# Swap by swap: a minibinder against a RidA family protein

The target is a RidA family protein from Actinomycetota.

Target sequence: MGQKASMTTHTRWLSFDTSQQLRRSGLLTRRETISVPGLKHGDLPIPVATKIDNFVFSSGIHPLDIDSGTIPEDPEHQVKLVFEHADTIVKTAGGTAEDIALMTFSITDDTIRPLVNDEWVRMFPDPTSWPARNSYIAELGFGMRIHIMMQAILPAT

Starting binder: MELTPEEEAILARLGFQVKFMGEFAKEAVKKGGKYAKEAIEAYKKLLKKAELILKILEQASEERQQ

Here is the predicted structure of the unmutated complex.
């Protein structure tokens, strides 16, 4: 019979705060390392990506063939691999390619650009919905003709 | 069981991650690659986390029923 008198003082506690409970349980943190089997940077303290709230920031995505553990010589294969890895990373974080906001390409020379364009339109076929895109010419080492970075914004939870 | 929109989004993302990591692990095992054990371990860790999250969602629904 005291429900009316208690409504104003108990409104806050009448709802279970799931996010707070997840945080207290260690199941939800603001910043979280994203790991992808086969893509880690060896024993270096470099994550594949980090997620902070609903934002994802990758480290350098290398054209590593995770089955062989090597970087293939063929630049077309390298380009396909970095796009595949970007997709894997965003999906591991809980999103999709539709959530990718920006991709930054480091390439060894202009011969790589048509290869990137081909994979770009395959992953992002709707030109009214393209992510932002930047490219730089750089020396990359280790036989790489390309590596990339990617940022995504996931739907908020 | 009734969930809030926020809780439904948590469940949907969790479901997607579980499905994706399961397929990733299946492909790793099928290929017999060097990362198959690592993929299985990642899948196990995700399933453990998922079980705990589901328990909290169940608790939230049960507490609203009382």
């Amino acid at each position: 019979m005291g429900q009316k008198a208690s409504m104003t003082t108990h409104t806050r506690w009448l709802s279970f705060d799931t996010s707070q409970q997840l945080r207290r349980s260690g199941l939800l943190t603001r910043r979280e390392t994203i790991s992808v089997p086969g893509l880690k940077h060896g024993d270096l303290p470099i994550p594949v990506a980090t997620k902070i709230d609903n934002f994802v920031f990758s480290s350098g995505i290398h054209p590593l063939d995770i089955d062989s553990g090597t970087i293939p010589e063929d630049p077309e294969h390298q380009v396909k691999l970095v796009f595949e890895h970007a997709d894997t990373i965003v999906k591991t974080a809980g999103g999709t390619a539709e959530d990718i906001a920006l991709m930054t390409f480091s390439i060894t020379d202009d011969t790589i650009r048509p290869l990137v364009n081909d994979e770009w339109v395959r992953m992002f076929p709707d030109p009214t919905s393209w992510p932002a895109r930047n490219s730089y010419i750089a020396e990359l080492g280790f036989g790489m003709r390309i590596h990339i970075m990617m940022q995504a914004i996931l739907p908020a939870t | 069981m009734e969930l809030t929109p926020e809780e439904e989004a948590i469940l949907a993302r969790l479901g997607f991650q579980v499905k994706f990591m399961g397929e990733f692990a299946k492909e790793a095992v099928k290929k017999g690659g060097k990362y198959a054990k690592e993929a299985i371990e990642a899948y196990k860790k995700l399933l453990k986390k998922a079980e705990l999250i589901l328990k909290i969602l169940e608790q939230a629904s049960e507490e609203r029923q009382q």

Every binding outcome here rests on predicted structures, so structures and outcomes alike are computed, not measured.

## 1. E6S and S61D

In our computational screen, E6S with S61D is predicted to strengthen binding. On binder helix 1, E6 hydrogen-bonds to target S19 and rests against T157, whereas serine only grazes T157. Position 61, on helix 2, makes no lasting contact either way. The contacts don't explain the gain, but the pair becomes the baseline.

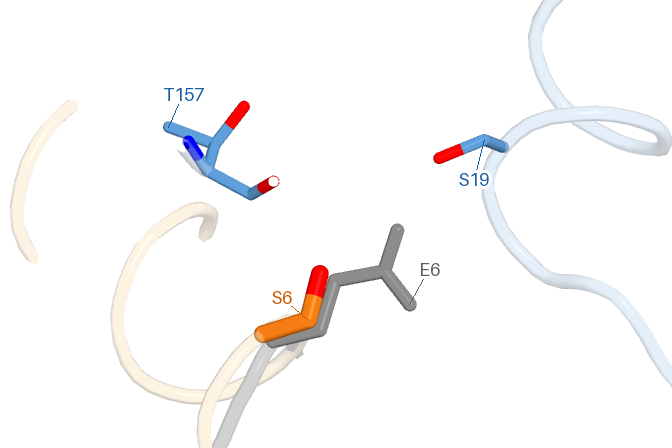
E6S beside target S19 and T157, with the old side chain gray, the new one orange and target residues blue. Only one of the repeated predictions is pictured each time, with dashes for its possible hydrogen bonds; the discussion ignores those that don't recur across predictions.

## 2. Q17D

Once Q17D is made, the binder is predicted to bind far more loosely. Q17, on helix 1, hydrogen-bonds to the backbone of target T92 and A93. Aspartate is shorter and lacks glutamine's hydrogen-bond donor, which may be why the variant finds no reliable binding pose. Q17 stays.

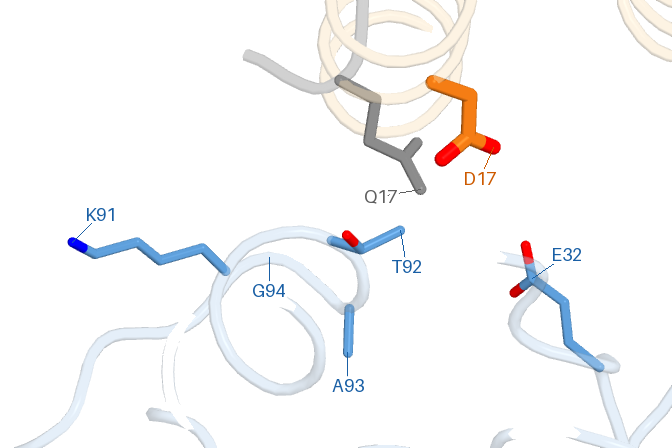
Q17D with target T92, A93 and G94.

## 3. R13F

Think of R13F as a large downgrade to predicted binding. R13, on helix 1, lies against target G94, L154 and T157 and hydrogen-bonds to the P155 backbone. Phenylalanine removes a positive charge near target K51, yet the variant cannot be placed confidently. Arginine's reach and bonding probably outweigh any repulsion, and it stays.

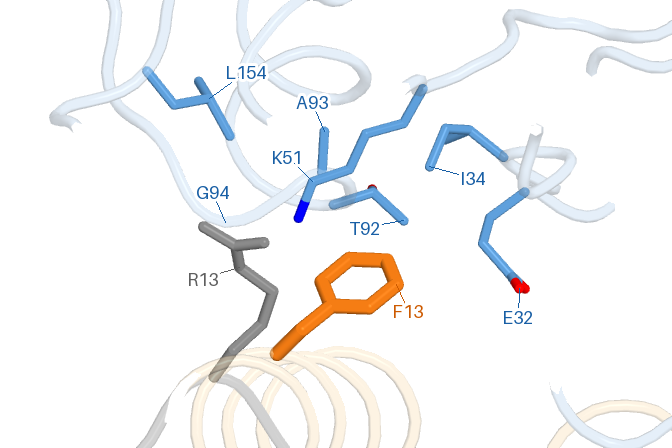
R13F with target K51, G94 and L154.

## 4. K31R and L52K

With K31R and L52K, the modelled association seems to deteriorate. Position 31, on helix 1, keeps its salt bridge to target D67, and position 52, on helix 2, still meets target L27, but binder Y35 loses target P37. A charge beside greasy L27 may be costly, though either swap could be responsible. Neither is kept.

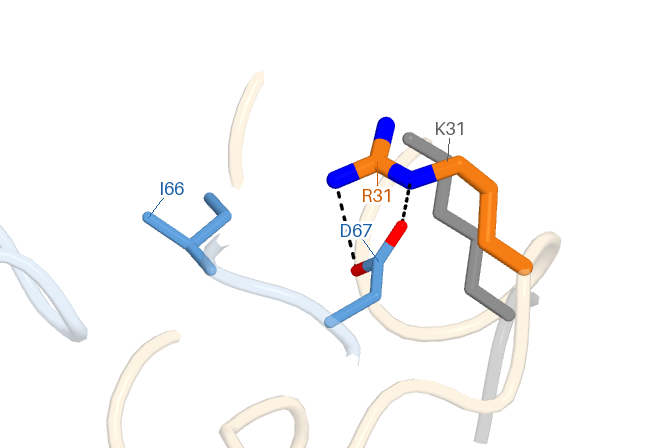
K31R with target I66 and D67.

## 5. F24Y

Our screen predicts that F24Y strengthens binding. F24, on helix 1, nestles against target V36, P37 and T88. Tyrosine gives up V36, keeps the others and hydrogen-bonds to the P37 backbone. Its added hydroxyl likely accounts for the gain, and Y24 joins the baseline.

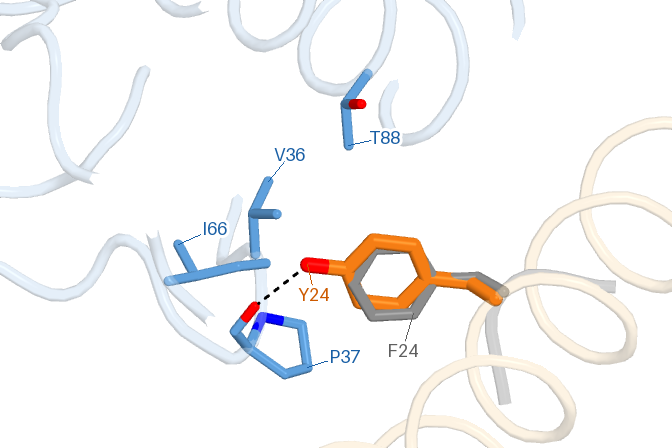
F24Y with target V36, P37, I66 and T88.

## 6. K19E

Once K19E is in place, the binder is expected to bind about as before. Neither side chain at this helix 1 position steadily touches the target, which may be why reversing the charge matters little. The baseline keeps K19.

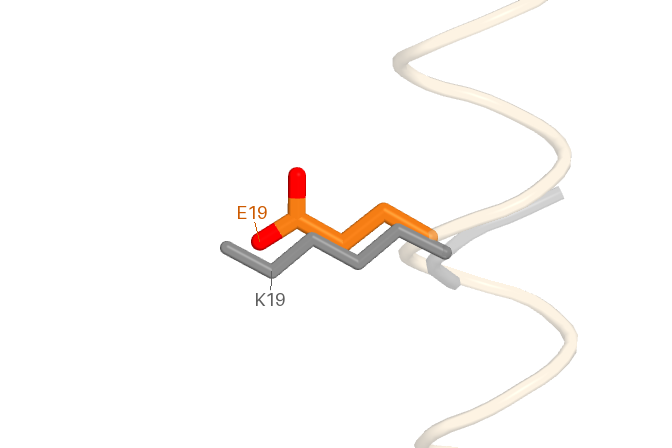
K19E, with no target residue close enough to draw.

## 7. R13K and F16Y

Consider R13K with F16Y a major downgrade to computed binding. No trustworthy pose emerges. Lysine keeps the charge but may miss arginine's bond to target P155. Tyrosine adds a hydroxyl to a helix 1 ring that sits against target K91, G94 and T96. The effects can't be separated, and both swaps are dropped.

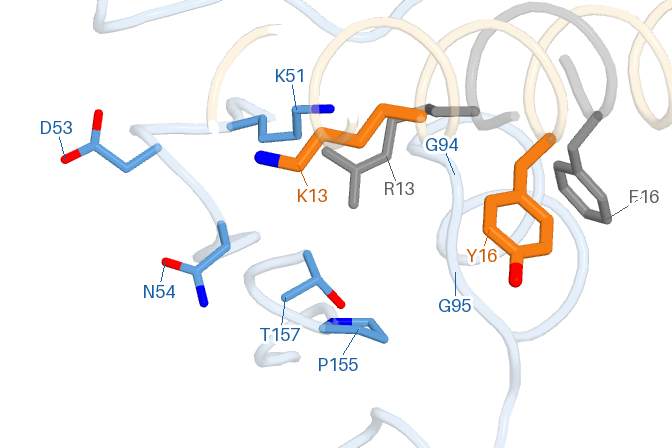
R13K and F16Y with target K51, G94, G95, P155 and T157.

## 8. Y35K and A60K

With Y35K and A60K, the predicted association deteriorates sharply, leaving no convincing pose. On helix 2, Y35 covers target P37, G38 and I66, while A60 touches the target's F16. Both patches are largely nonpolar, so lysine could plausibly be a poor fit at either. The baseline stands.

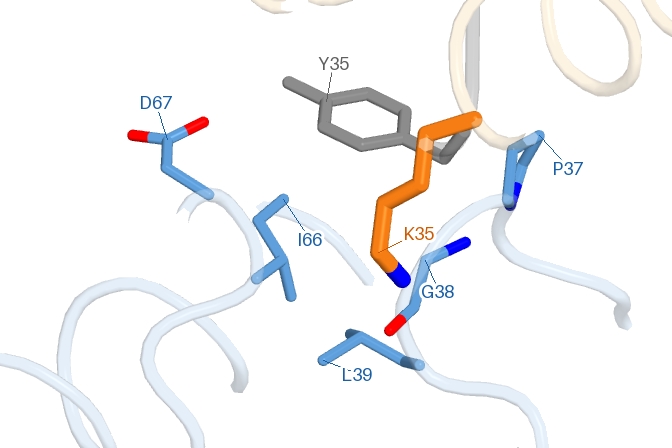
Y35K laid onto the earlier design's pose, near target P37, G38 and I66.

## 9. F20M and L52F

In the screen, F20M with L52F is predicted to weaken binding greatly. F20, on helix 1, lies across target T88, K91 and T92, and binder L52 meets target L27. Losing a flat ring at one site or adding bulk at the other may explain why the variant's placement is uncertain. Neither swap survives.

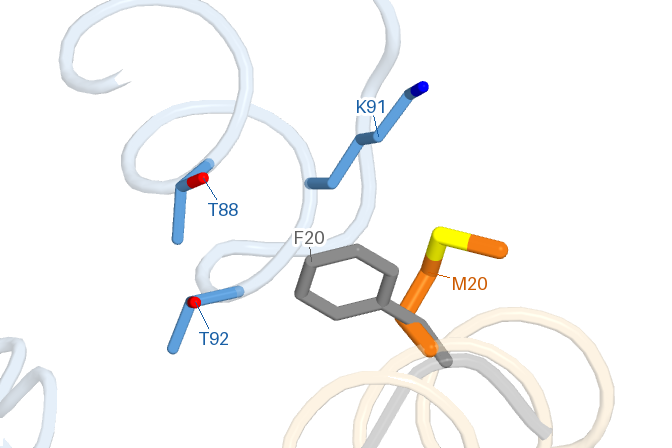
F20M laid onto the earlier design's pose, near target T88, K91 and T92.

## 10. E38H and L57Y

Once E38H and L57Y are introduced on helix 2, the binder is expected to hold far more loosely. E38 leans on target P37, while L57 only brushes target T18. The variant has no dependable pose, and these modest contacts don't explain so large a loss. Both swaps are discarded.

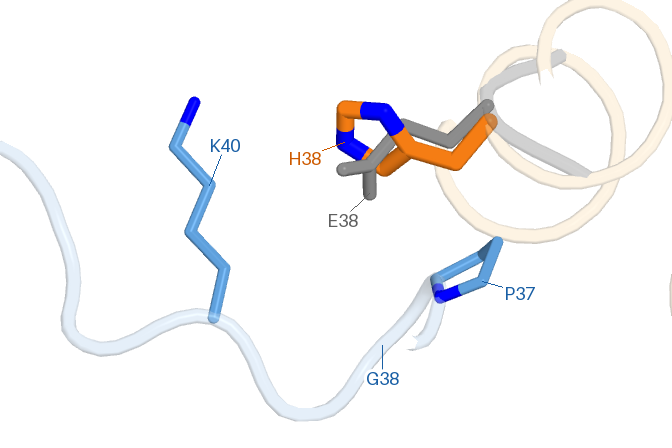
E38H laid onto the earlier design's pose, near target P37, G38 and K40.

## 11. E51K and E58K

Think of E51K with E58K as an upgrade to predicted binding. Neither helix 2 position has a stable target contact, before or after. Elsewhere, binder Q17 gains target A93, binder M21 gains target P37, and binder R13 loses target T157. The benefit may be indirect, perhaps through overall charge. Both swaps enter the baseline.

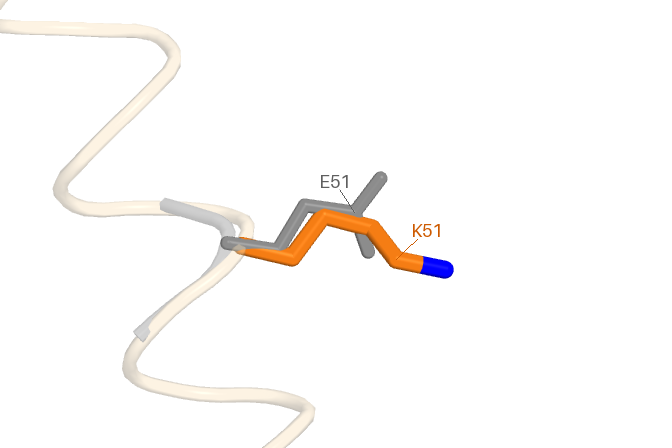
E51K, with no target residue close enough to draw.

## 12. Y35L

With Y35L, the computed association seems to hold. Leucine keeps target P37 and I66 but not G38. Binder E38 loses its contact with target P37 and its bond to the G38 backbone, while binder K31 settles against target D67. A nonpolar side chain apparently suffices here, though the baseline retains Y35.

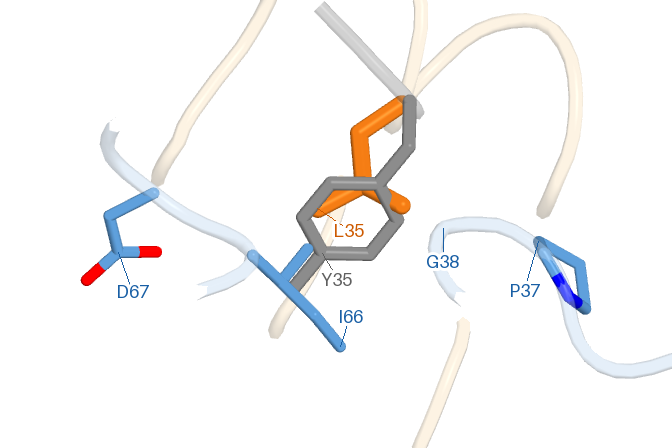
Y35L with target P37, G38, I66 and D67.

## 13. E7T and K31R

Our screen predicts weaker binding for E7T with K31R. E7, on helix 1, hydrogen-bonds to target T18, while the shorter threonine makes no steady contact. R31 again pairs with target D67. Binder K49 gains a bond to the target L27 backbone, and binder I56 loses target Q21. Losing T18 may hurt, but K31R also appears in variant 4 and could contribute. Neither swap is kept.

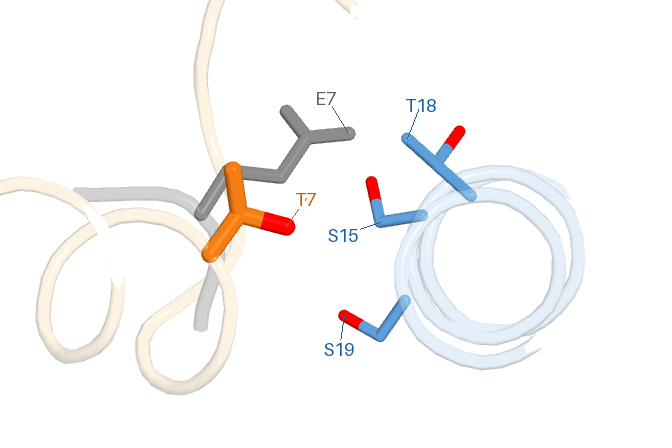
E7T with target S15, T18 and S19.

## 14. Y35W

Once Y35W is made, the binder is predicted to bind much as before. Tryptophan preserves the contacts with target P37, G38 and I66 and adds a hydrogen bond to D67, while binder Y24 picks up target V36. The extra contacts bring no clear benefit, so Y35 stays.

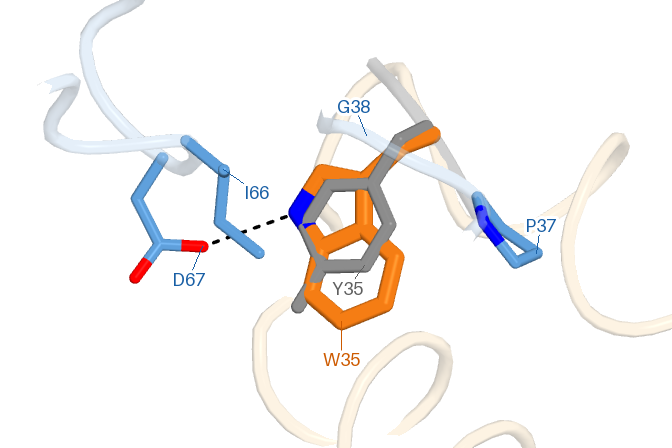
Y35W with target P37, G38, I66 and D67.

## 15. I10R and K34H

Consider I10R with K34H roughly neutral for modelled binding. On helix 1, I10 touches target T157, and arginine also reaches L22 and L28. In the binder's loop, K34 skims target S68, whereas histidine hydrogen-bonds to the I66 backbone. Losses may offset this: binder M21 leaves target P37, and binder E38 loses its bond to target G38. The baseline is unchanged.

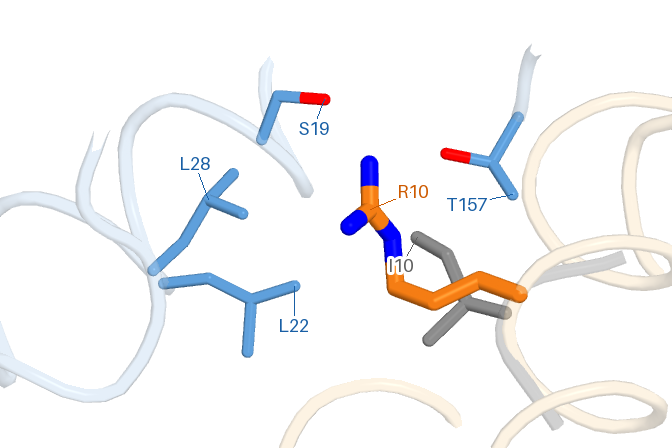
I10R with target S19, L22, L28 and T157.

## 16. Y35D and E38H

With Y35D and E38H, the predicted association worsens greatly, and no credible pose remains. Aspartate puts a short, charged group where tyrosine covers target P37 and I66, and histidine may disrupt binder E38's bond to target G38. E38H also features in variant 10, so Y35D alone can't be blamed. Both are dropped.

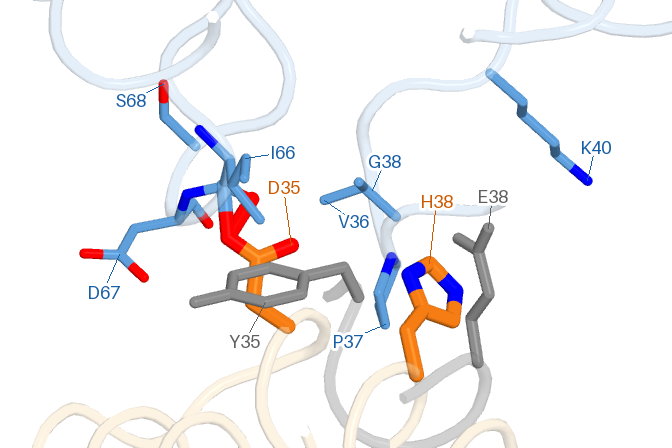
Y35D and E38H laid onto the earlier design's pose, near target P37, G38, I66 and D67.

## What this target wants

The best design carries E6S, F24Y, E51K, E58K and S61D. It is predicted to bind far better than the start, with a confidently modelled interface.

Final binder: MELTPSEEAILARLGFQVKFMGEYAKEAVKKGGKYAKEAIEAYKKLLKKAKLILKILKQADEERQQ

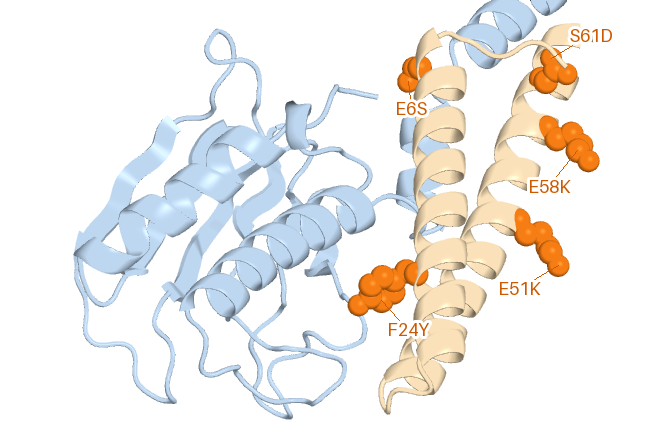
The final complex, with the target pale blue, the binder pale orange and side chains that differ from the start as orange spheres.

On binder helix 1, the predictions favor side chains that hydrogen-bond to the target's backbone: arginine at 13 for P155, glutamine at 17 for T92 and A93, and tyrosine at 24 for P37. Each is supported by a single swap. Paired swaps argue more tentatively for keeping binder E7, the rings of F16 and F20, and K31 opposite target D67.

On helix 2, they favor a sizeable hydrophobic residue at 35 against target P37 and I66, with tyrosine, leucine and tryptophan about equal. The best model also sets binder L52, I53 and I56 along the nonpolar patch of target L22 and L27, and pairs binder K49 with target E32. Away from the interface, lysines at binder 51 and 58 are favored as a pair.

The predictions argue most directly against Q17D and R13F. Charged residues at 35 or 52, histidine at 38 and arginine at 31 also look worth avoiding, though each is tested only alongside another swap.